The target is the phosphocarrier protein HPr from Mycoplasmatota: MKDLTVTIIDPIGLHARPASFVASEASKYKSEILLTHNKIGRSGNLKSIMNILTLGIKKNDSITIKFNGEDESEALEGVKKSLIDNNIIEG

The starting binder is a nanobody: QLQLVESGGGLVQAGGSMRLSCAASGSISSVVMGWHRQAPGKQRELVAAIYGTRIEYDDSVKGRFTISRDNTKNTVYLQMNSLKVEDTAVYYCARVFYSGGELTLYWGQGTQVTVSS

Predicted structure:
């Protein structure tokens, strides 16, 4: 298992458009990928846009993403790159 | 104010089919729409979602349920085939709304689906 903890810089938060890009990237990997909204302690599947959106993640929120599977290292790097490329987090 | 009205629920025998509709009072073309369900004593769970060309299903309904939409009628559909007793629940239409930096989910009133053996 690997994890990644980051802070959201997108001024609107993790809304539908960036959520769709991140969910699409996460879906490329076989690993389980769990997103947690750290302040409220709720989690959802990062491969599901609806799971992401129901967490209500806003600018300056801290999130943790946990990767578990054979391709967990590749999944972490791919998802991190997607978050940076879409200006969701700082590079 | 956006309203969501579900219809199409009812009683059906296992193996049967049913189509649910969700009429929205406003445009759905650029928003995430979804179906959730809540069985007695259980938490509400995602069944299916649609955003643009992206469609998602819960594993328990893949191959049996189909989500679709008609943007000209502002309506989302859930076609349910090969129904099982465990599909019995209140089905809710949901829309993600974003205003003033806040994300909210808007729910319809729900429609009961009962699958008898």
């Amino acid at each position: 298992m690997k994890d990644l903890t980051v802070t959201i810089i997108d001024p609107i938060g993790l809304h539908a458009r960036p959520a769709s890009f991140v969910a699409s990237e996460a879906s490329k990997y076989k690993s389980e990928i769990l997103l947690t909204h750290n302040k409220i302690g709720r989690s959802g599947n990062l491969k599901s846009i609806m799971n992401i959106l129901t967490l209500g993640i806003k600018k300056n929120d801290s999130i943790t993403i946990k990767f578990n599977g054979e391709d967990e290292s590749e999944a972490l790097e791919g998802v991190k790159k997607s978050l940076i490329d879409n200006n969701i987090i700082e590079g | 104010q956006l309203q969501l009205v579900e219809s199409g629920g009812g009683l059906v025998q296992a193996g049967g089919s049913m189509r649910l509709s969700c009429a929205a009072s406003g445009s759905i073309s650029s928003v995430v729409m979804g179906w959730h369900r809540q069985a007695p004593g259980k938490q509400r769970e995602l069944v299916a979602a649609i955003y643009g060309t992206r469609i998602e299903y819960d594993d328990s309904v893949k191959g049996r349920f189909t989500i679709s939409r008609d943007n000209t009628k502002n309506t989302v559909y859930l076609q349910m085939n090969s129904l099982k007793v465990e599909d019995t629940a209140v089905y809710y239409c949901a829309r993600v709304f974003y205003s003033g930096g806040e994300l909210t989910l808007y729910w319809g009133q729900g429609t009961q689906v009962t699958v008898s053996s």

The site spans two helical stretches of HPr, around Ala16 to Ser27 and Ile49 to Thr54, and their adjoining loops. From the binder's CDR2, Tyr51 rests against target Ala16, Ser20 and Ile49, Arg54 hydrogen-bonds to target Ser24 and the Lys47 backbone, and Glu56 to target Ser48 and the Ile49 backbone. Framework Leu46 and CDR3 Val96 meet target Met50, while CDR3 Glu102 forms a salt bridge with target Lys58. All structures and binding effects here are computed, so experiments might show something different.

Each mutant is built on and compared with the reference, meaning the best design so far.

With p.Val32Pro and p.Tyr51Trp in place, predicted binding is weaker than for the reference. Binder Val32, in CDR1, grazes target Ala16, Ile49, Met50 and Leu53, partly sharing Tyr51's patch. The mutant has no reliable pose, so a distorted loop or an oversized ring is only a guess.

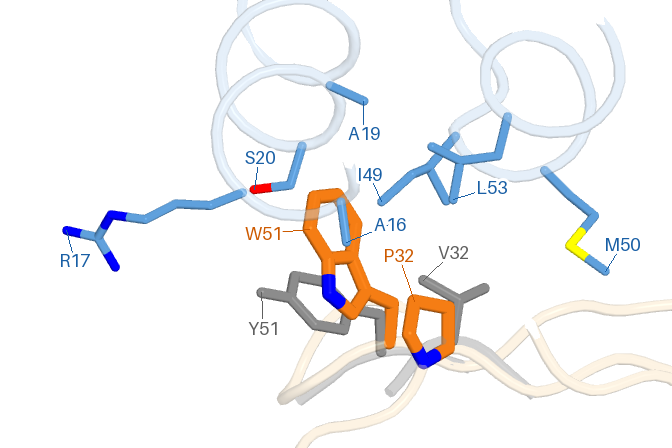
Edits p.Val32Pro and p.Tyr51Trp are overlaid on the reference pose near target Ala16 and Ile49, with old side chains gray, new ones orange and target residues blue. The close-ups each come from a single predicted structure, whose polar contacts are dashed; the text follows the consensus of the predictions, so the two can differ.

The p.Phe97Asp, p.Ser99Arg mutant is predicted to associate more readily than the reference. Neither CDR3 position holds a steady target contact before or after, so the contacts don't explain why these charged residues help. Both edits carry forward.

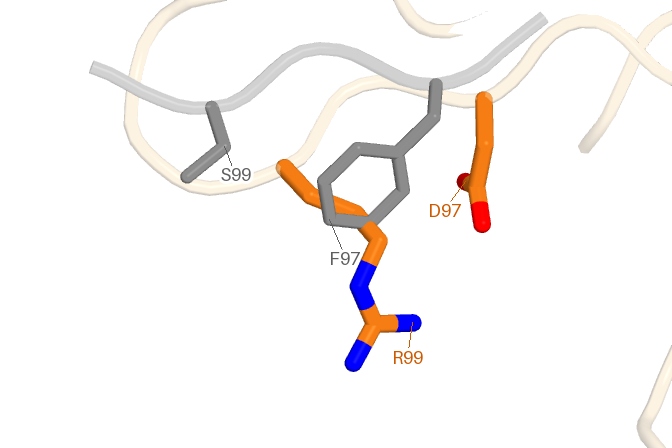
Edits p.Phe97Asp and p.Ser99Arg appear with no target residue close enough to draw.

Carrying p.Leu103Tyr and p.Leu105Ile, the binder improves in modelled binding. Tyr103 keeps leucine's contact with target Leu53, reaches His15 and Ala16, and hydrogen-bonds to the Ala16 backbone. Ile105 settles against target Thr54, which leucine only brushed. Either the longer aromatic reach or the differently branched side chain could be responsible, and this becomes the reference.

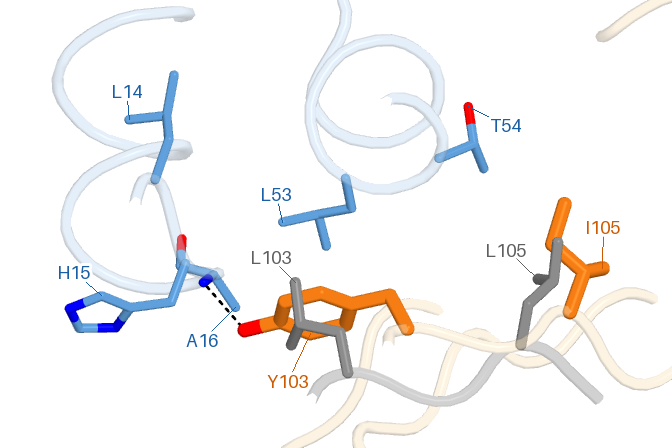
Edits p.Leu103Tyr and p.Leu105Ile are shown with target His15, Ala16, Leu53 and Thr54.

If p.Val32Ala and p.Tyr51Phe are engineered in, the target is expected to find the binder a far looser partner. In the reference, binder Val32 leans on target Ile49 and Met50. Alanine trims that hydrophobic surface and phenylalanine removes Tyr51's hydroxyl, but no dependable pose emerges to suggest which matters.

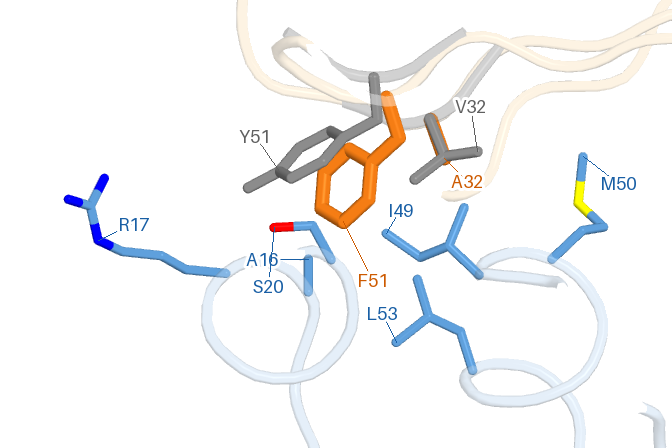
Edits p.Val32Ala and p.Tyr51Phe are overlaid on the reference pose near target Ser20, Ile49 and Met50.

Swapped into the reference, p.Thr53Gly and p.Tyr103Ile sharply impair predicted binding. Ile103 retains target His15 but loses Leu53 and Ala16, including the backbone bond. Binder position 53 has no lasting contact either way, though glycine might loosen CDR2 between Tyr51 and Arg54.

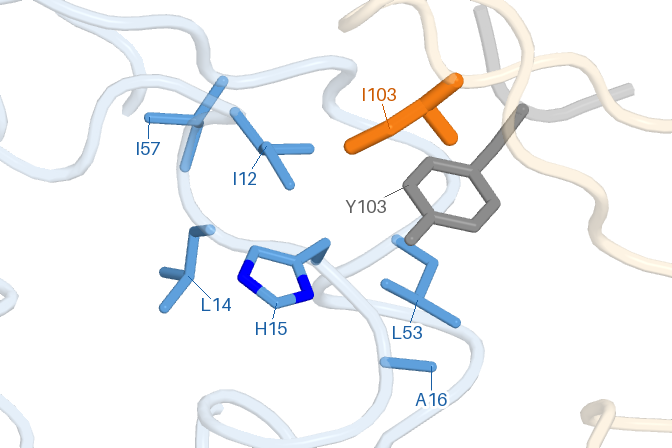
Edit p.Tyr103Ile is shown with target His15, Ala16 and Leu53.

Try p.Tyr51His with p.Glu56Arg, and computed binding drops steeply, leaving no trustworthy pose. Glu56's carboxylate suits the hydroxyl of target Ser48 and the backbone NH of Ile49, whereas arginine's side chain cannot accept such hydrogen bonds. That is a plausible cause, although the smaller, more polar ring at binder position 51 may contribute.

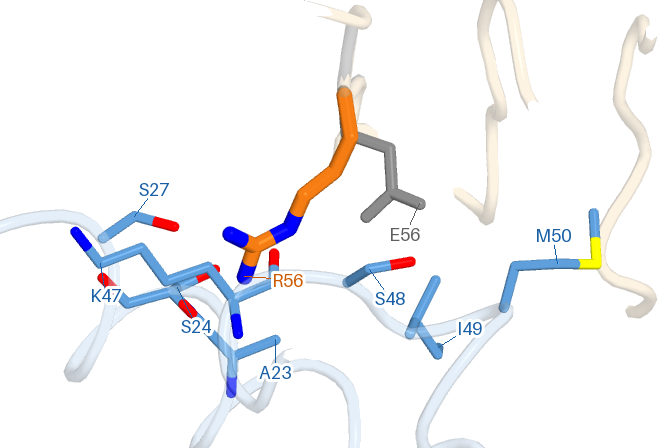
Edit p.Glu56Arg is overlaid on the reference pose near target Lys47, Ser48 and Ile49.

With p.Arg54Ser and p.Ile105Leu in place, predicted binding is far weaker. The reference's Arg54 lies along target Ser20 and Ala23 and hydrogen-bonds to Ser24, Ser27 and the Lys47 backbone; serine merely skims Ser20. Leu105 still meets target Thr54, which points suspicion at the lost arginine. Elsewhere, target Met50 trades binder His36 and Leu46 for Ala94, and binder Tyr98 leaves target Ile12.

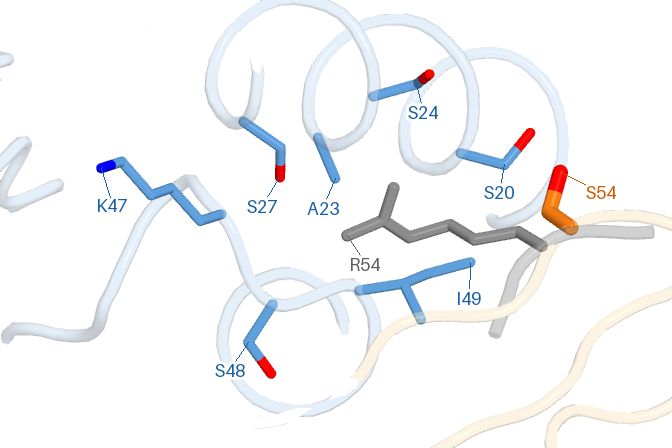
Edit p.Arg54Ser is shown with target Ser20, Ser24, Ser27 and Lys47.

The p.Val32Ile, p.Tyr103Pro mutant is modelled to associate much less readily, and it cannot be placed with confidence. Isoleucine adds bulk where valine already meets target Ile49 and Met50. Proline removes the ring lying against target His15, Ala16 and Leu53, and may also bend CDR3.

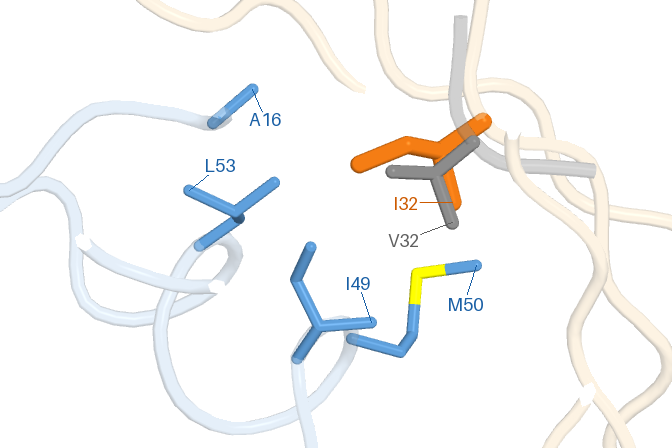
Edit p.Val32Ile is shown with target Ala16, Ile49, Met50 and Leu53.

Carrying p.Arg54Leu and p.Gly101Ala, the binder is heavily impaired in predicted binding. Leu54 fits against target Ser20 and Ile49, but a hydrocarbon cannot replace arginine's hydrogen bonds. Ala101, like glycine, hardly reaches the target. Binder Tyr98 also moves from target Ile12 to His15, and binder Tyr103 gains target Gly56 while losing its bond to Ala16.

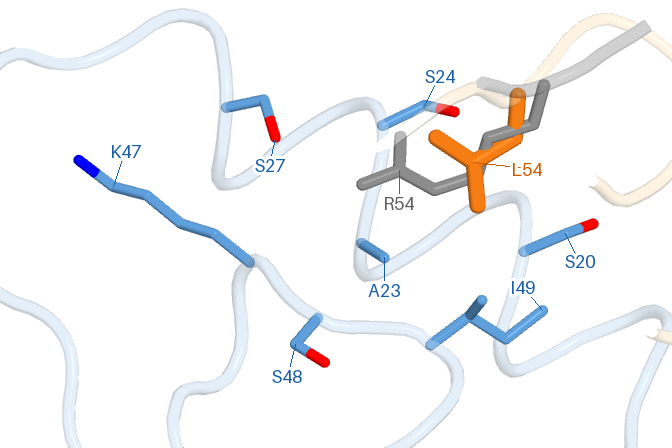
Edit p.Arg54Leu is shown with target Ser20, Ser24 and Ile49.

If p.Tyr51Ser and p.Arg54Leu go in together, the expected result is a much looser partner. There is no credible pose to inspect. A reasonable inference is that CDR2 gives up both its aromatic cover over target Ala16 and Ile49 and its polar reach to Ser24 and Ser27.

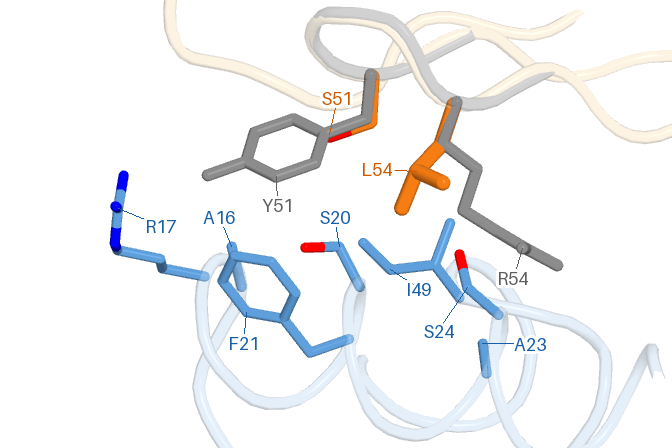
Edits p.Tyr51Ser and p.Arg54Leu are overlaid on the reference pose near target Ala16, Ser20 and Ser24.

Swapped into the reference, p.Arg54Lys and p.Tyr98Lys greatly reduce modelled binding and leave the pose uncertain. Lysine keeps Arg54's charge but lacks the broad guanidinium group that bridges separate acceptors. Binder Tyr98, which rests on target Ile12, loses its ring at the same time, so neither edit can take the blame alone.

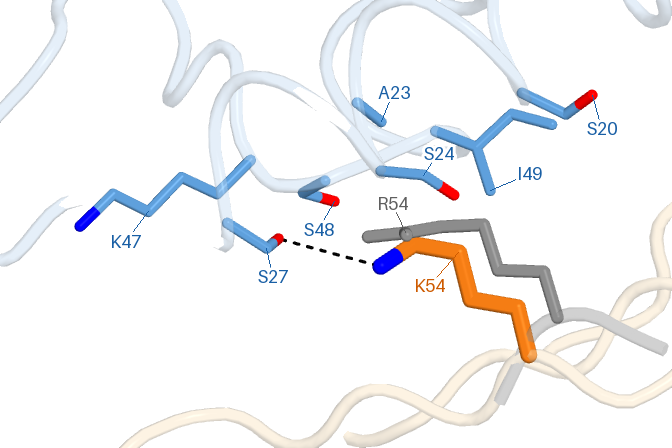
Edit p.Arg54Lys is shown with target Ser24, Ser27 and Lys47.

Try p.Tyr51Thr with p.Val96Thr, and predicted binding falls a long way, without a reliable pose. Threonine is probably too short to cover Tyr51's patch. At binder position 96 it preserves valine's shape but puts a hydroxyl where the reference meets hydrophobic target Met50 and Leu53.

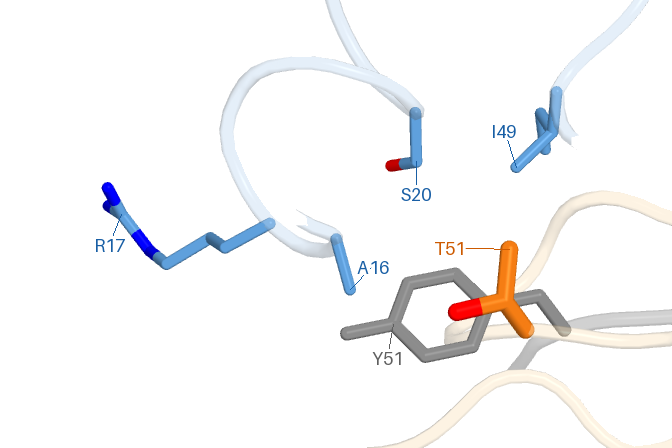
Edit p.Tyr51Thr is shown with target Ala16, Arg17, Ser20 and Ile49.

With p.Arg54Leu and p.Glu56Phe in place, computed binding is far weaker. Leu54 contacts only target Ser20, Phe56 just brushes target Lys47, and the binder shifts position. The hydrogen bonds from both original side chains are gone, suggesting that they help hold the nanobody in register.

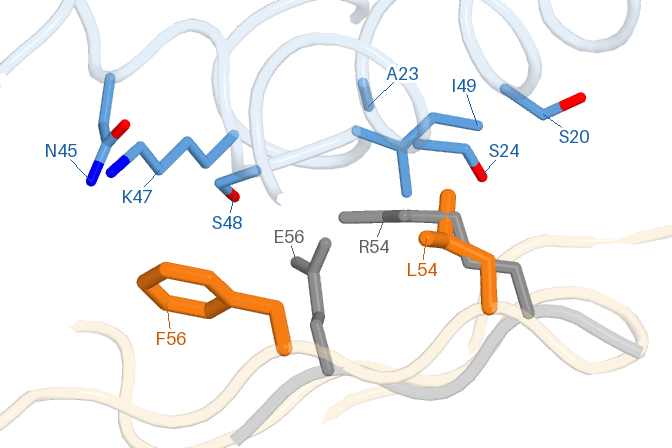
Edits p.Arg54Leu and p.Glu56Phe are shown with target Ser20, Lys47 and Ser48.

The p.Tyr51Trp, p.Arg54Ile mutant is predicted to associate far less readily, and its placement is unresolved. Tryptophan may crowd the surface around target Ser20, while isoleucine's side chain has no donors for target Ser24, Ser27 or the Lys47 backbone.

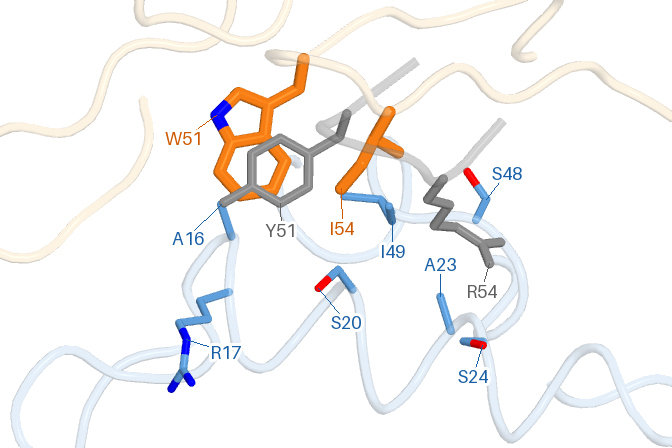
Edits p.Tyr51Trp and p.Arg54Ile are shown with target Ala16, Ser20, Ser24 and Ile49.

Carrying p.Val96Leu and p.Tyr103Ile, the binder is impaired in modelled binding. Leu96 keeps valine's partners, target Met50 and Leu53. Ile103 holds only target Leu53, giving up His15 and Ala16, although binder Tyr98 picks up target His15. The visible loss is at position 103, but extra bulk at 96 could also cost something.

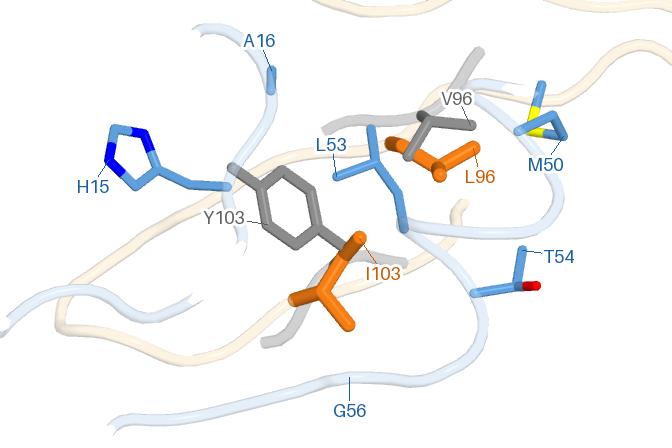
Edits p.Val96Leu and p.Tyr103Ile are shown with target His15, Met50 and Leu53.

If p.Tyr103Leu and p.Thr104Ser are engineered in, the target is expected to find the binder a tighter partner. Leu103 trades tyrosine's contacts for target Thr54 and Gly56, while position 104 has no steady contact before or after. Binder Tyr98 gains target His15 and a hydrogen bond to the Leu53 backbone, and binder Arg54 adds target Ile49. CDR3 may be resettling in a way that outweighs the lost bond to target Ala16. Both edits are kept.

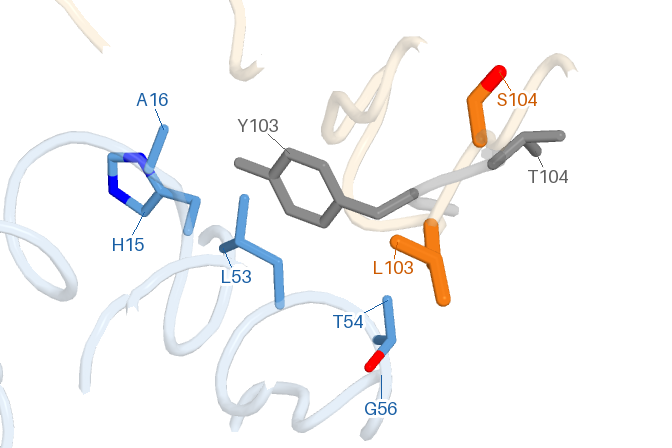
Edits p.Tyr103Leu and p.Thr104Ser are shown with target His15, Leu53, Thr54 and Gly56.

That mutant is the best of the series, with predicted binding far better than the start: QLQLVESGGGLVQAGGSMRLSCAASGSISSVVMGWHRQAPGKQRELVAAIYGTRIEYDDSVKGRFTISRDNTKNTVYLQMNSLKVEDTAVYYCARVDYRGGELSIYWGQGTQVTVSS

It differs from the start by p.Phe97Asp, p.Ser99Arg, p.Thr104Ser and p.Leu105Ile, with position 103 back at leucine.

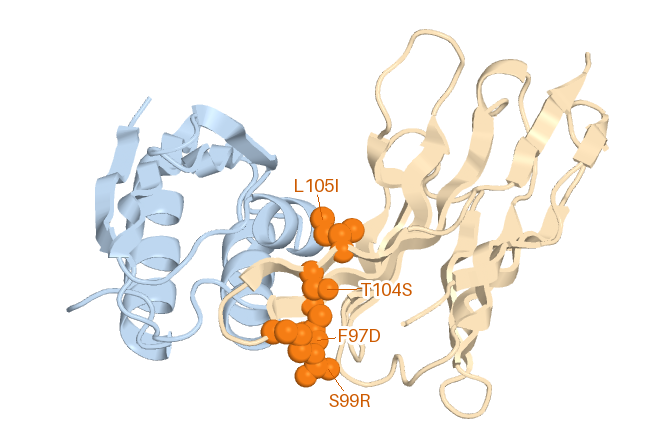
The whole final complex has the target in pale blue, the binder in pale orange and side chains that differ from the start as orange spheres.

For this target, the predictions favor a hydrophobic center with polar anchors beside it. Binder Val32, His36, Leu46, Ala49 and Val96 surround target Met50, and Tyr51 covers target Ala16, Arg17, Ser20 and Ile49. Arg54 supplies a long hydrogen-bond donor for target Ser24, Ser27 and the Lys47 backbone, while Glu56 supplies an acceptor for target Ser48 and the backbone of Ile49 and Met50.

In CDR3, they favor aromatic Tyr98 spanning target Ile12, His15, Leu53 and Gly56, acidic Glu102 opposite target Lys58, and isoleucine at 105. Position 103 accommodates leucine or tyrosine depending on its neighbors, whereas mutants with isoleucine or proline there fare worse.

Because the edits come in pairs, no single residue's contribution is isolated. Still, every mutant that alters binder Val32, Tyr51, Arg54, Glu56 or Val96 loses predicted binding, so the predictions argue against resizing those packing residues, making them more polar, or trading the CDR2 hydrogen bonds for hydrophobic contact.